# Side chains at the interface of a nanobody and an ABM domain protein

The nanobody described here covers a largely helical patch, together with neighbouring loops and a strand, on an ABM domain-containing protein from Actinomycetes. The surface mixes charged, polar and aromatic side chains.

Target sequence: MSNTLVIIAGFVAKPGQEQRLRAELTAMIAPSLAEEGCLGYHPYTDPTRADRMIIVEEWTDAEALDHHFSLPHFKQVAAALNEILAEPFSLRRLTDVPG

Starting nanobody (VHH): EVQLVESGGGLVQPGGSLRLSCAASGFTFSKRSMYWVRQAPGKGLEWVATISGRTGSTYYVDSVKGRFTISRDNAKKSLYLQMNSLRAEDTAVYYCARYADNEIWSAEDGLLSLYRGQGTLVTVSS

This is the structural model for those sequences.
């Protein structure tokens, strides 16, 4: 039974910022995968919404995700996203269903 | 509930030093990355320093590198900021902070939502 943490992050770009959003999230892939606690870090586009992306992320535990937020490469992208996003990005943590 | 209580602020001359403290409770302190952020009069929040919960690695905004040192004592559930060579532009309310679990990003700050305390005022004036 896996104790890993699965995250779905959601992003909506302002009009005209769609390619910039894709570039920033693409740039996160290699540095994120290089983190010891990162098991997966994969952005996806929406085929019907050019302005929408998600990232499916997998982390060894919540401490690994907390550490990810503390790193310079996350802070650099977060600053860029402030200019790019039409609304706050979302993070959804997936956990086992009790019972 | 999460509580963060800052202390140690005060009035200090340029070139002086202060040590800020933050007492944390209501969460597993040792597992969380912690931050100092500050707000100068009439301005938004500025990130100052980070200490990772996992690795203890530290990071600083360029304007304070070499002058400020963030540290933590996990046994005491305390966060510290040693501020040396203070300048007038360091005048601000300083907050101890941690990312909130609700994960709603604040567009004003360019950061994830923060839990922070009431703050402690640092005034640097001749």
């Amino acid at each position: 039974m896996s104790n890993t943490l699965v995250i779905i992050a959601g992003f909506v770009a302002k009009p005209g910022q769609e390619q910039r959003l894709r570039a920033e999230l693409t740039a996160m892939i290699a540095p994120s995968l290089a983190e010891e606690g990162c098991l997966g870090y994969h952005p996806y586009t929406d085929p019907t919404r050019a302005d929408r992306m998600i990232i499916v992320e997998e982390w060894t535990d919540a401490e690994a995700l907390d550490h990810h937020f503390s790193l310079p490469h996350f802070k650099q992208v977060a600053a860029a996203l402030n200019e790019i996003l039409a609304e706050p990005f979302s993070l959804r943590r997936l956990t086992d269903v009790p019972g | 509930e999460v509580q963060l209580v800052e202390s140690g602020g005060g009035l200090v001359q340029p070139g002086g030093s202060l040590r800020l403290s933050c007492a944390a409770s209501g969460f597993t302190f040792s597992k969380r990355s912690m931050y100092w952020v500050r707000q100068a009069p009439g301005k938004g929040l500025e990130w100052v320093a980070t200490i990772s919960g996992r690795t203890g690695s530290t990071y600083y905004v360029d304007s304070v590198k070499g002058r400020f040192t963030i540290s933590r004592d996990n046994a005491k559930k305390s966060l510290y900021l040693q501020m040396n060579s203070l300048r007038a532009e360091d005048t601000a309310v300083y907050y101890c902070a941690r990312y909130a679990d609700n994960e709603i990003w604040s567009a004003e700050d360019g950061l994830l939502s923060l839990y922070r305390g009431q703050g402690t005022l640092v005034t640097v004036s001749s």

All structures and outcomes here are computed, and none has been confirmed by experiment. Residues are numbered sequentially along each chain, not by an antibody scheme. Every substitution is in the nanobody, and each mutant is compared with the template, the best design up to that point.

## R to N at position 54

In CDR2, R54 forms a salt bridge with target E36 and rests against target H67. What does asparagine do in its place?

Predicted binding is far weaker, and the starting design remains the template. The mutant has no reliable placement on the target, probably because asparagine lacks both the charge and the reach for the salt bridge.

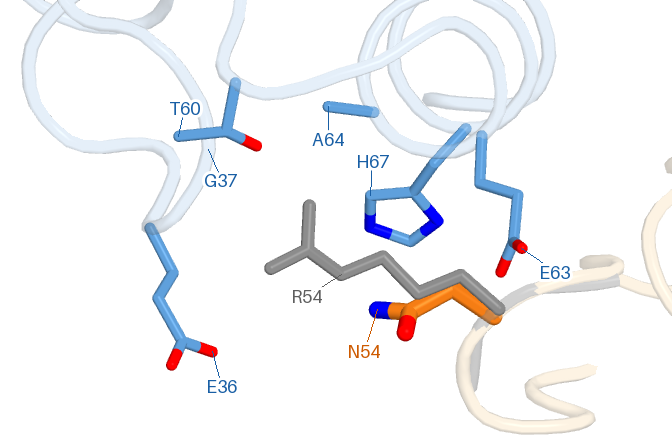
R to N at position 54, with the old side chain in gray, the new one in orange and target residues, including E36 and H67, in blue. Only one of the repeated predictions is pictured each time, with dashes for its possible hydrogen bonds; the discussion ignores those that don't recur across predictions.

## Y to K at position 59

The ring of Y59, also in CDR2, lies against target P72. How does lysine compare?

It is predicted to be severely damaging, leaving no trustworthy model of the complex. Aromatic rings pair well with proline, and a flexible, charged chain likely makes a poor substitute for that flat face.

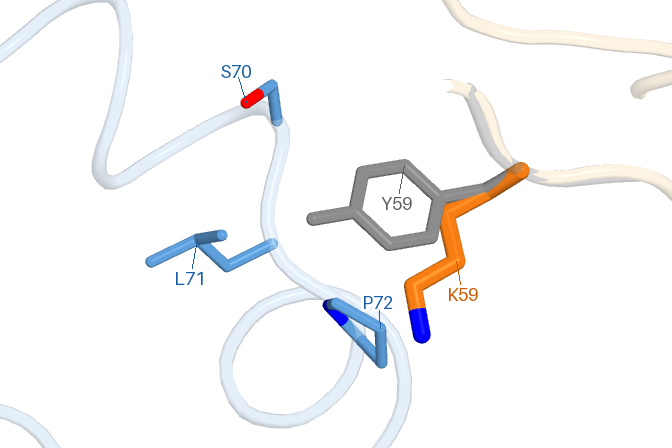
Y to K at position 59, beside target S70, L71 and P72.

## S to P at position 33

S33 in CDR1 hydrogen-bonds to target D66 through both its backbone and its side chain. What follows when it becomes proline?

Predicted affinity falls steeply, and the binding mode becomes uncertain. Proline has neither a backbone NH nor a hydroxyl, so it presumably forfeits both ways of holding the aspartate.

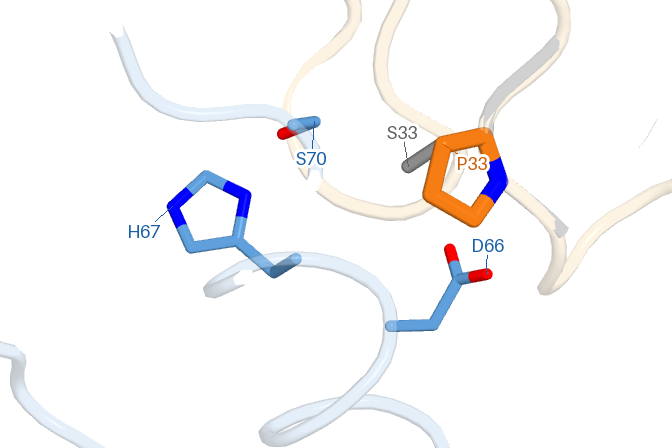
S to P at position 33, with target D66, H67 and S70.

## S to T at position 106

S106 in CDR3 makes no consistent contact with the target. Does threonine's extra methyl group matter?

The substitution is predicted to be advantageous, and this mutant becomes the template. T106 only grazes target F89 and S90, but other contacts appear: nanobody Y35 meets target S70, and nanobody W105 meets target I7 and F69. The benefit may therefore be indirect, with the branched side chain favoring a loop shape that seats other residues better.

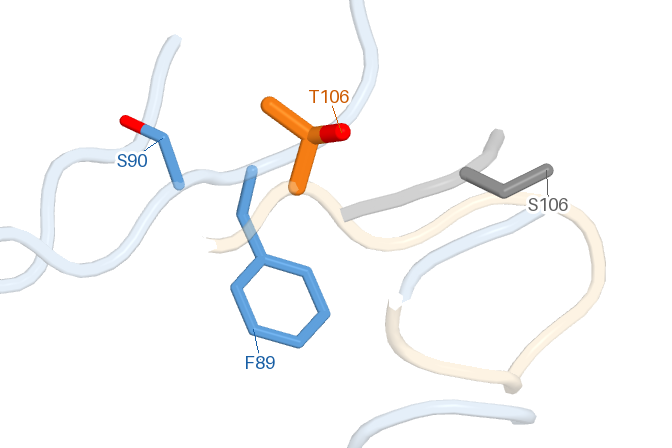
S to T at position 106, near target F89 and S90.

## L to E at position 111

L111 in CDR3 has no regular partner on the target. What is the effect of glutamate here?

The mutant underperforms in silico and is set aside. E111 finds no partner either, and nanobody W105 loses its contact with target F69. Leucine may help organize the loop in a way that a charged residue cannot.

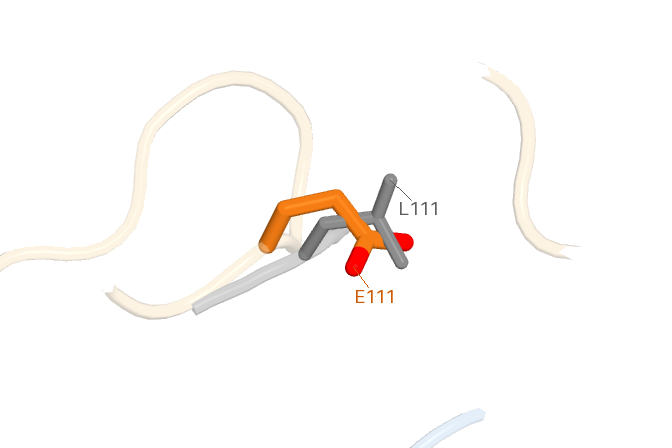
L to E at position 111, with no target residue close enough to draw.

## R to H at position 32

R32 in CDR1 makes a salt bridge with target D66. How does histidine fare there?

Predicted binding is much weaker, with no dependable arrangement of the two proteins. Histidine is shorter than arginine and mostly uncharged at neutral pH, so it is unlikely to maintain the ion pair.

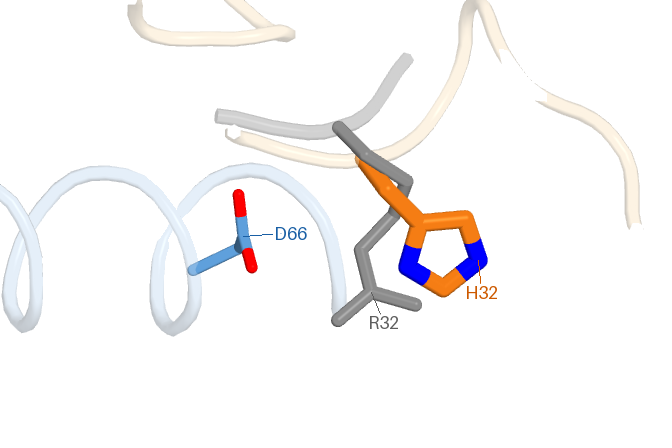
R to H at position 32, next to target D66.

## I to Y at position 104

I104 in CDR3 leans on target R92. What happens with the larger, aromatic tyrosine?

It is predicted to be tolerated, performing about as well as the template, which keeps isoleucine. Y104 still touches target R92 and also reaches target S90. There seems to be room for a ring, although the added contact brings no evident gain.

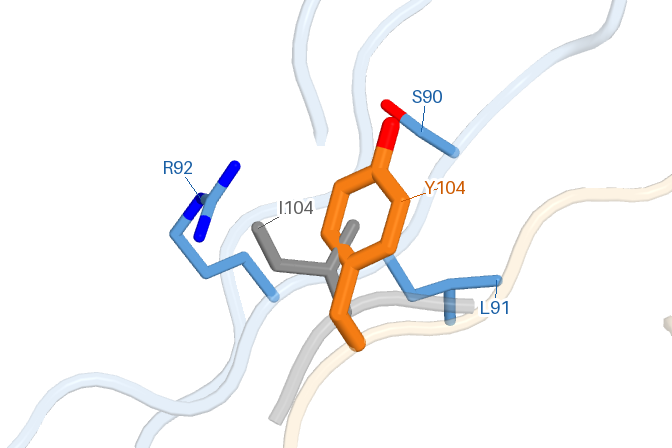
I to Y at position 104, alongside target S90, L91 and R92.

## R to H at position 54

In the current template, R54 forms its salt bridge with target D61 and lies against target A64 and H67. What does histidine change?

Predicted affinity falls sharply, and no credible complex emerges. Histidine and asparagine can both donate hydrogen bonds, so their shared result suggests that this site depends on arginine's length and positive charge.

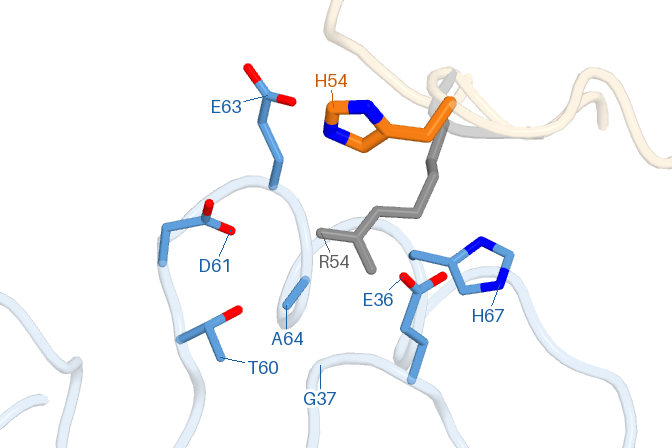
R to H at position 54, among target residues including E36, D61, A64 and H67.

## G to S at position 110

G110 in CDR3 brushes target A78, A79 and N82. What comes of giving it serine's small side chain?

The mutant underperforms by a wide margin in silico, and its position on the target is unresolved. Such light contacts do not explain so large an effect. Glycine may permit a backbone turn, or a close approach to the helix, that serine hinders.

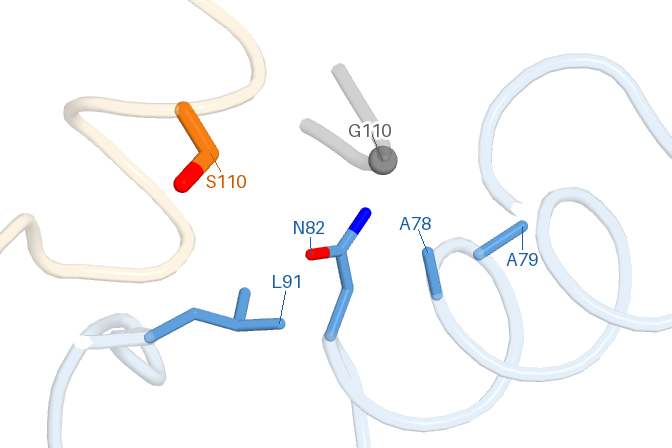
G to S at position 110, with target A78, A79, N82 and L91.

## Y to R at position 35

Y35 in CDR1 sits against target S70 and K75. How does the interface respond to arginine?

The substitution is predicted to be highly damaging, and the nanobody can no longer be placed with confidence. Arginine removes the aromatic surface and probably brings a positive charge close to target K75, either of which could be responsible.

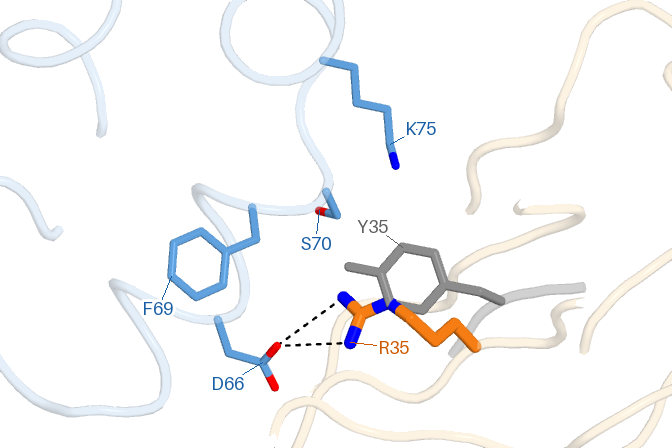
Y to R at position 35, near target D66, F69, S70 and K75.

## D to K at position 109

D109 in CDR3 makes only glancing contact with target N82. What does reversing its charge with lysine do?

Binding is predicted to be far weaker, with no well-defined bound structure. The glancing contact alone does not account for this. Aspartate may support the loop's turn, or lysine may be repelled by positive charge on the target, such as that of K75.

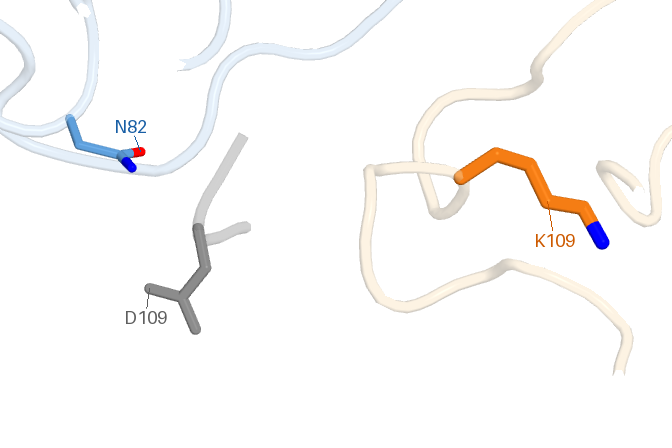
D to K at position 109, beside target N82.

## I to T at position 104

I104 rests on target R92. How does threonine, similarly branched but smaller and more polar, compare?

Predicted affinity falls, so isoleucine stays. T104 merely skims target S90, L91 and R92, and nanobody W105 loses contact with target I7. Given that tyrosine is tolerated, the position appears to need enough nonpolar bulk more than any particular shape.

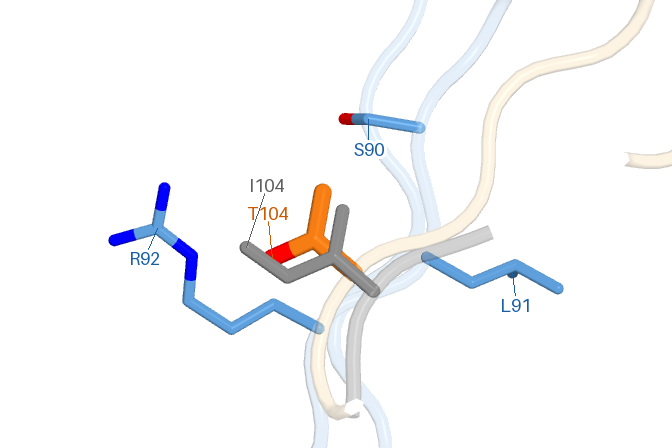
I to T at position 104, with target S90, L91 and R92.

## L to H at position 112

L112 in CDR3 nestles among target F69, F74 and F89. What happens when histidine takes its place?

This is predicted to be very damaging, and the model offers no convincing binding mode. The phenylalanines form a hydrophobic cluster, where histidine's polar nitrogens would likely be shielded from water without finding hydrogen-bond partners.

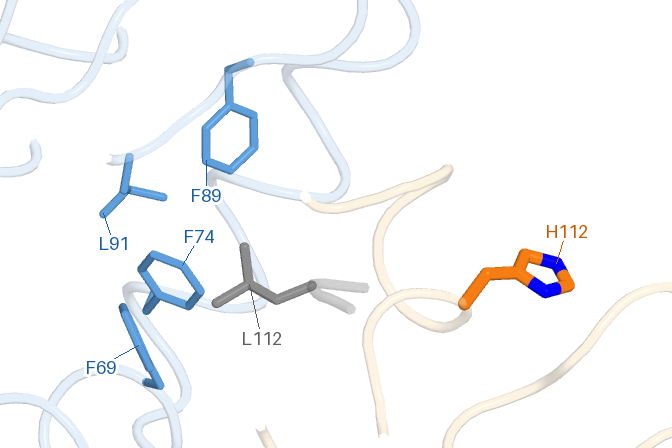
L to H at position 112, amid target F69, F74, F89 and L91.

## S to F at position 113

S113 in CDR3 has no lasting contact with the target. Does a bulky phenylalanine make a difference?

Predicted binding is weaker, and the template is unchanged. F113 does not engage the target either. Nanobody T106 gains a contact with target P88, but nanobody A107 loses its backbone hydrogen bond with target F89, which suggests an unfavorable shift of the loop.

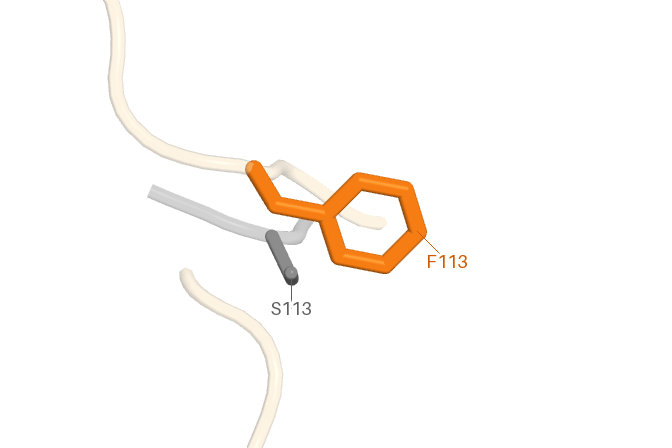
S to F at position 113, with no target residue near enough to be shown.

## Y to I at position 99

Y99 in CDR3 presses against target F69 and hydrogen-bonds to target K75. How does isoleucine perform here?

Predicted affinity rises, and the new template carries I99 along with T106. I99 keeps the contact with target F69 and gives up the hydrogen bond. A compact hydrophobic side chain may fit beside the phenylalanine well enough to outweigh that loss.

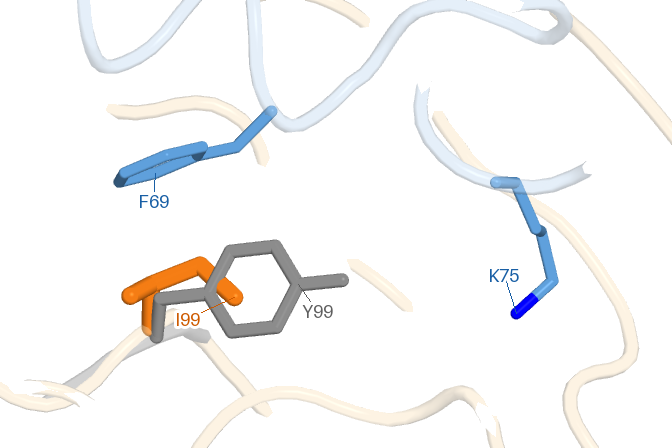
Y to I at position 99, next to target F69 and K75.

## I to D at position 99

I99 now lies against target F69. What is the result of putting aspartate there?

The mutant heavily underperforms the template in silico and yields no reliable complex. Tyrosine and isoleucine both offer the ring a nonpolar surface. Aspartate probably forces a charge against it, and may also be repelled by nearby target D66.

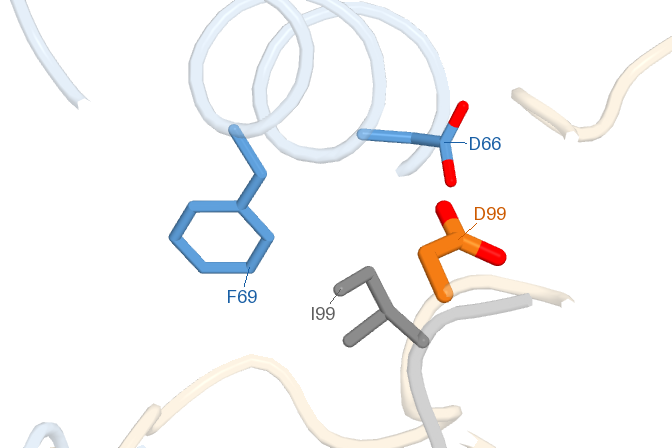
I to D at position 99, with target D66 and F69.

## S to Y at position 52

S52 in CDR2 forms a hydrogen bond with target H67. What does tyrosine, which also carries a hydroxyl, do here?

Computed affinity falls a long way, and the nanobody's placement becomes doubtful. Tyrosine holds its hydroxyl much farther from the backbone, so it likely overshoots the histidine while its ring crowds the helix.

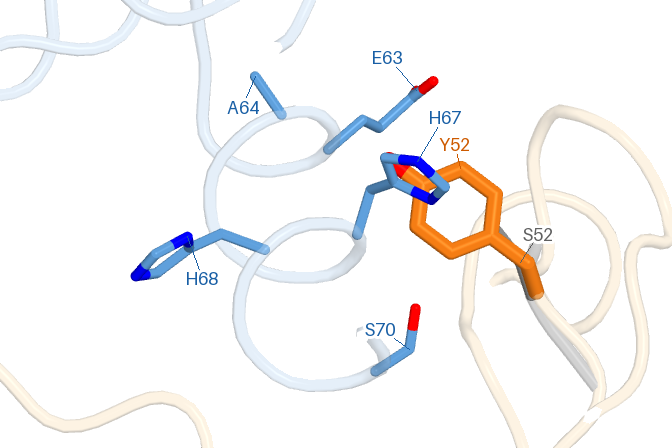
S to Y at position 52, near target residues including A64, H67 and S70.

## S to D at position 33

S33 holds target D66 through backbone and side-chain hydrogen bonds. How does aspartate fare in this position?

It is predicted to be strongly damaging, with no clear bound arrangement. Unlike proline, aspartate keeps the backbone NH, but it would set one negative charge against another. Both mutants lose the hydroxyl, which points to a need for a small hydrogen-bond donor.

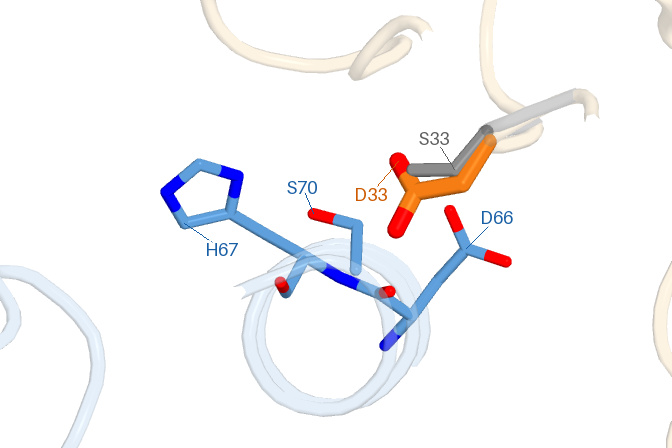
S to D at position 33, beside target D66, H67 and S70.

## W to Y at position 105

W105 in CDR3 touches target I7, L65, L91 and R93, and its backbone hydrogen-bonds to that of target L91. What happens with the smaller ring of tyrosine?

Predicted binding is much stronger, and the mutant becomes the template. Y105 pairs its backbone with target F89, lies against target F89 and L91, and hydrogen-bonds to target R93. Nanobody N102 gains a backbone hydrogen bond to target R93, while nanobody I104 and T106 both reach target P88. The loop appears to settle differently along the target strand, so the gain probably comes from several residues.

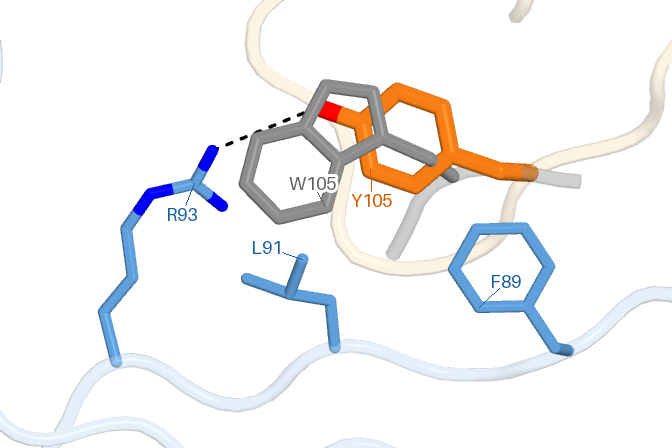
W to Y at position 105, with target F89, L91 and R93.

## The final design

The best design combines S to T at position 106, Y to I at position 99 and W to Y at position 105, all in CDR3. It far outperforms the starting nanobody in silico, and its interface is predicted with confidence.

Final nanobody: EVQLVESGGGLVQPGGSLRLSCAASGFTFSKRSMYWVRQAPGKGLEWVATISGRTGSTYYVDSVKGRFTISRDNAKKSLYLQMNSLRAEDTAVYYCARIADNEIYTAEDGLLSLYRGQGTLVTVSS

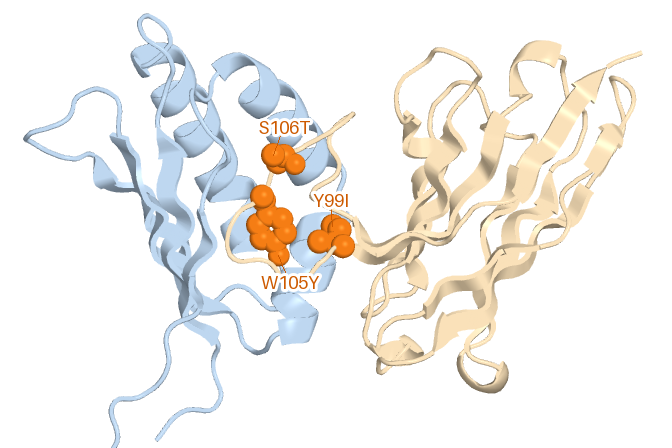
The whole final complex, with the target in pale blue, the nanobody in pale orange and the side chains that differ from the start as orange spheres.

## What this target wants from a binder

At the acidic part of the site, the predictions favor long, positively charged side chains: nanobody R32 against target D66, and R54 against target D61. Beside them, they favor small hydroxyl-bearing residues, with S33 bonding to target D66 and S52 to target H67.

The target's nonpolar surface is best matched, in these models, by nanobody I99 on target F69, L112 in the phenylalanine cluster, and an aromatic Y59 on target L71 and P72. Along the target strand, the preferred CDR3 makes backbone hydrogen bonds and carries a sizeable, largely nonpolar residue at 104, tyrosine at 105 and threonine at 106.

The predictions argue against shortening the interface arginines, adding bulk at 52, placing proline or aspartate at 33, or bringing strongly polar side chains against the phenylalanines. They also favor keeping nanobody Y35, D109, G110, L111 and S113. Several of these have little or no contact with the target, yet they may help hold CDR3 in the shape that fits it.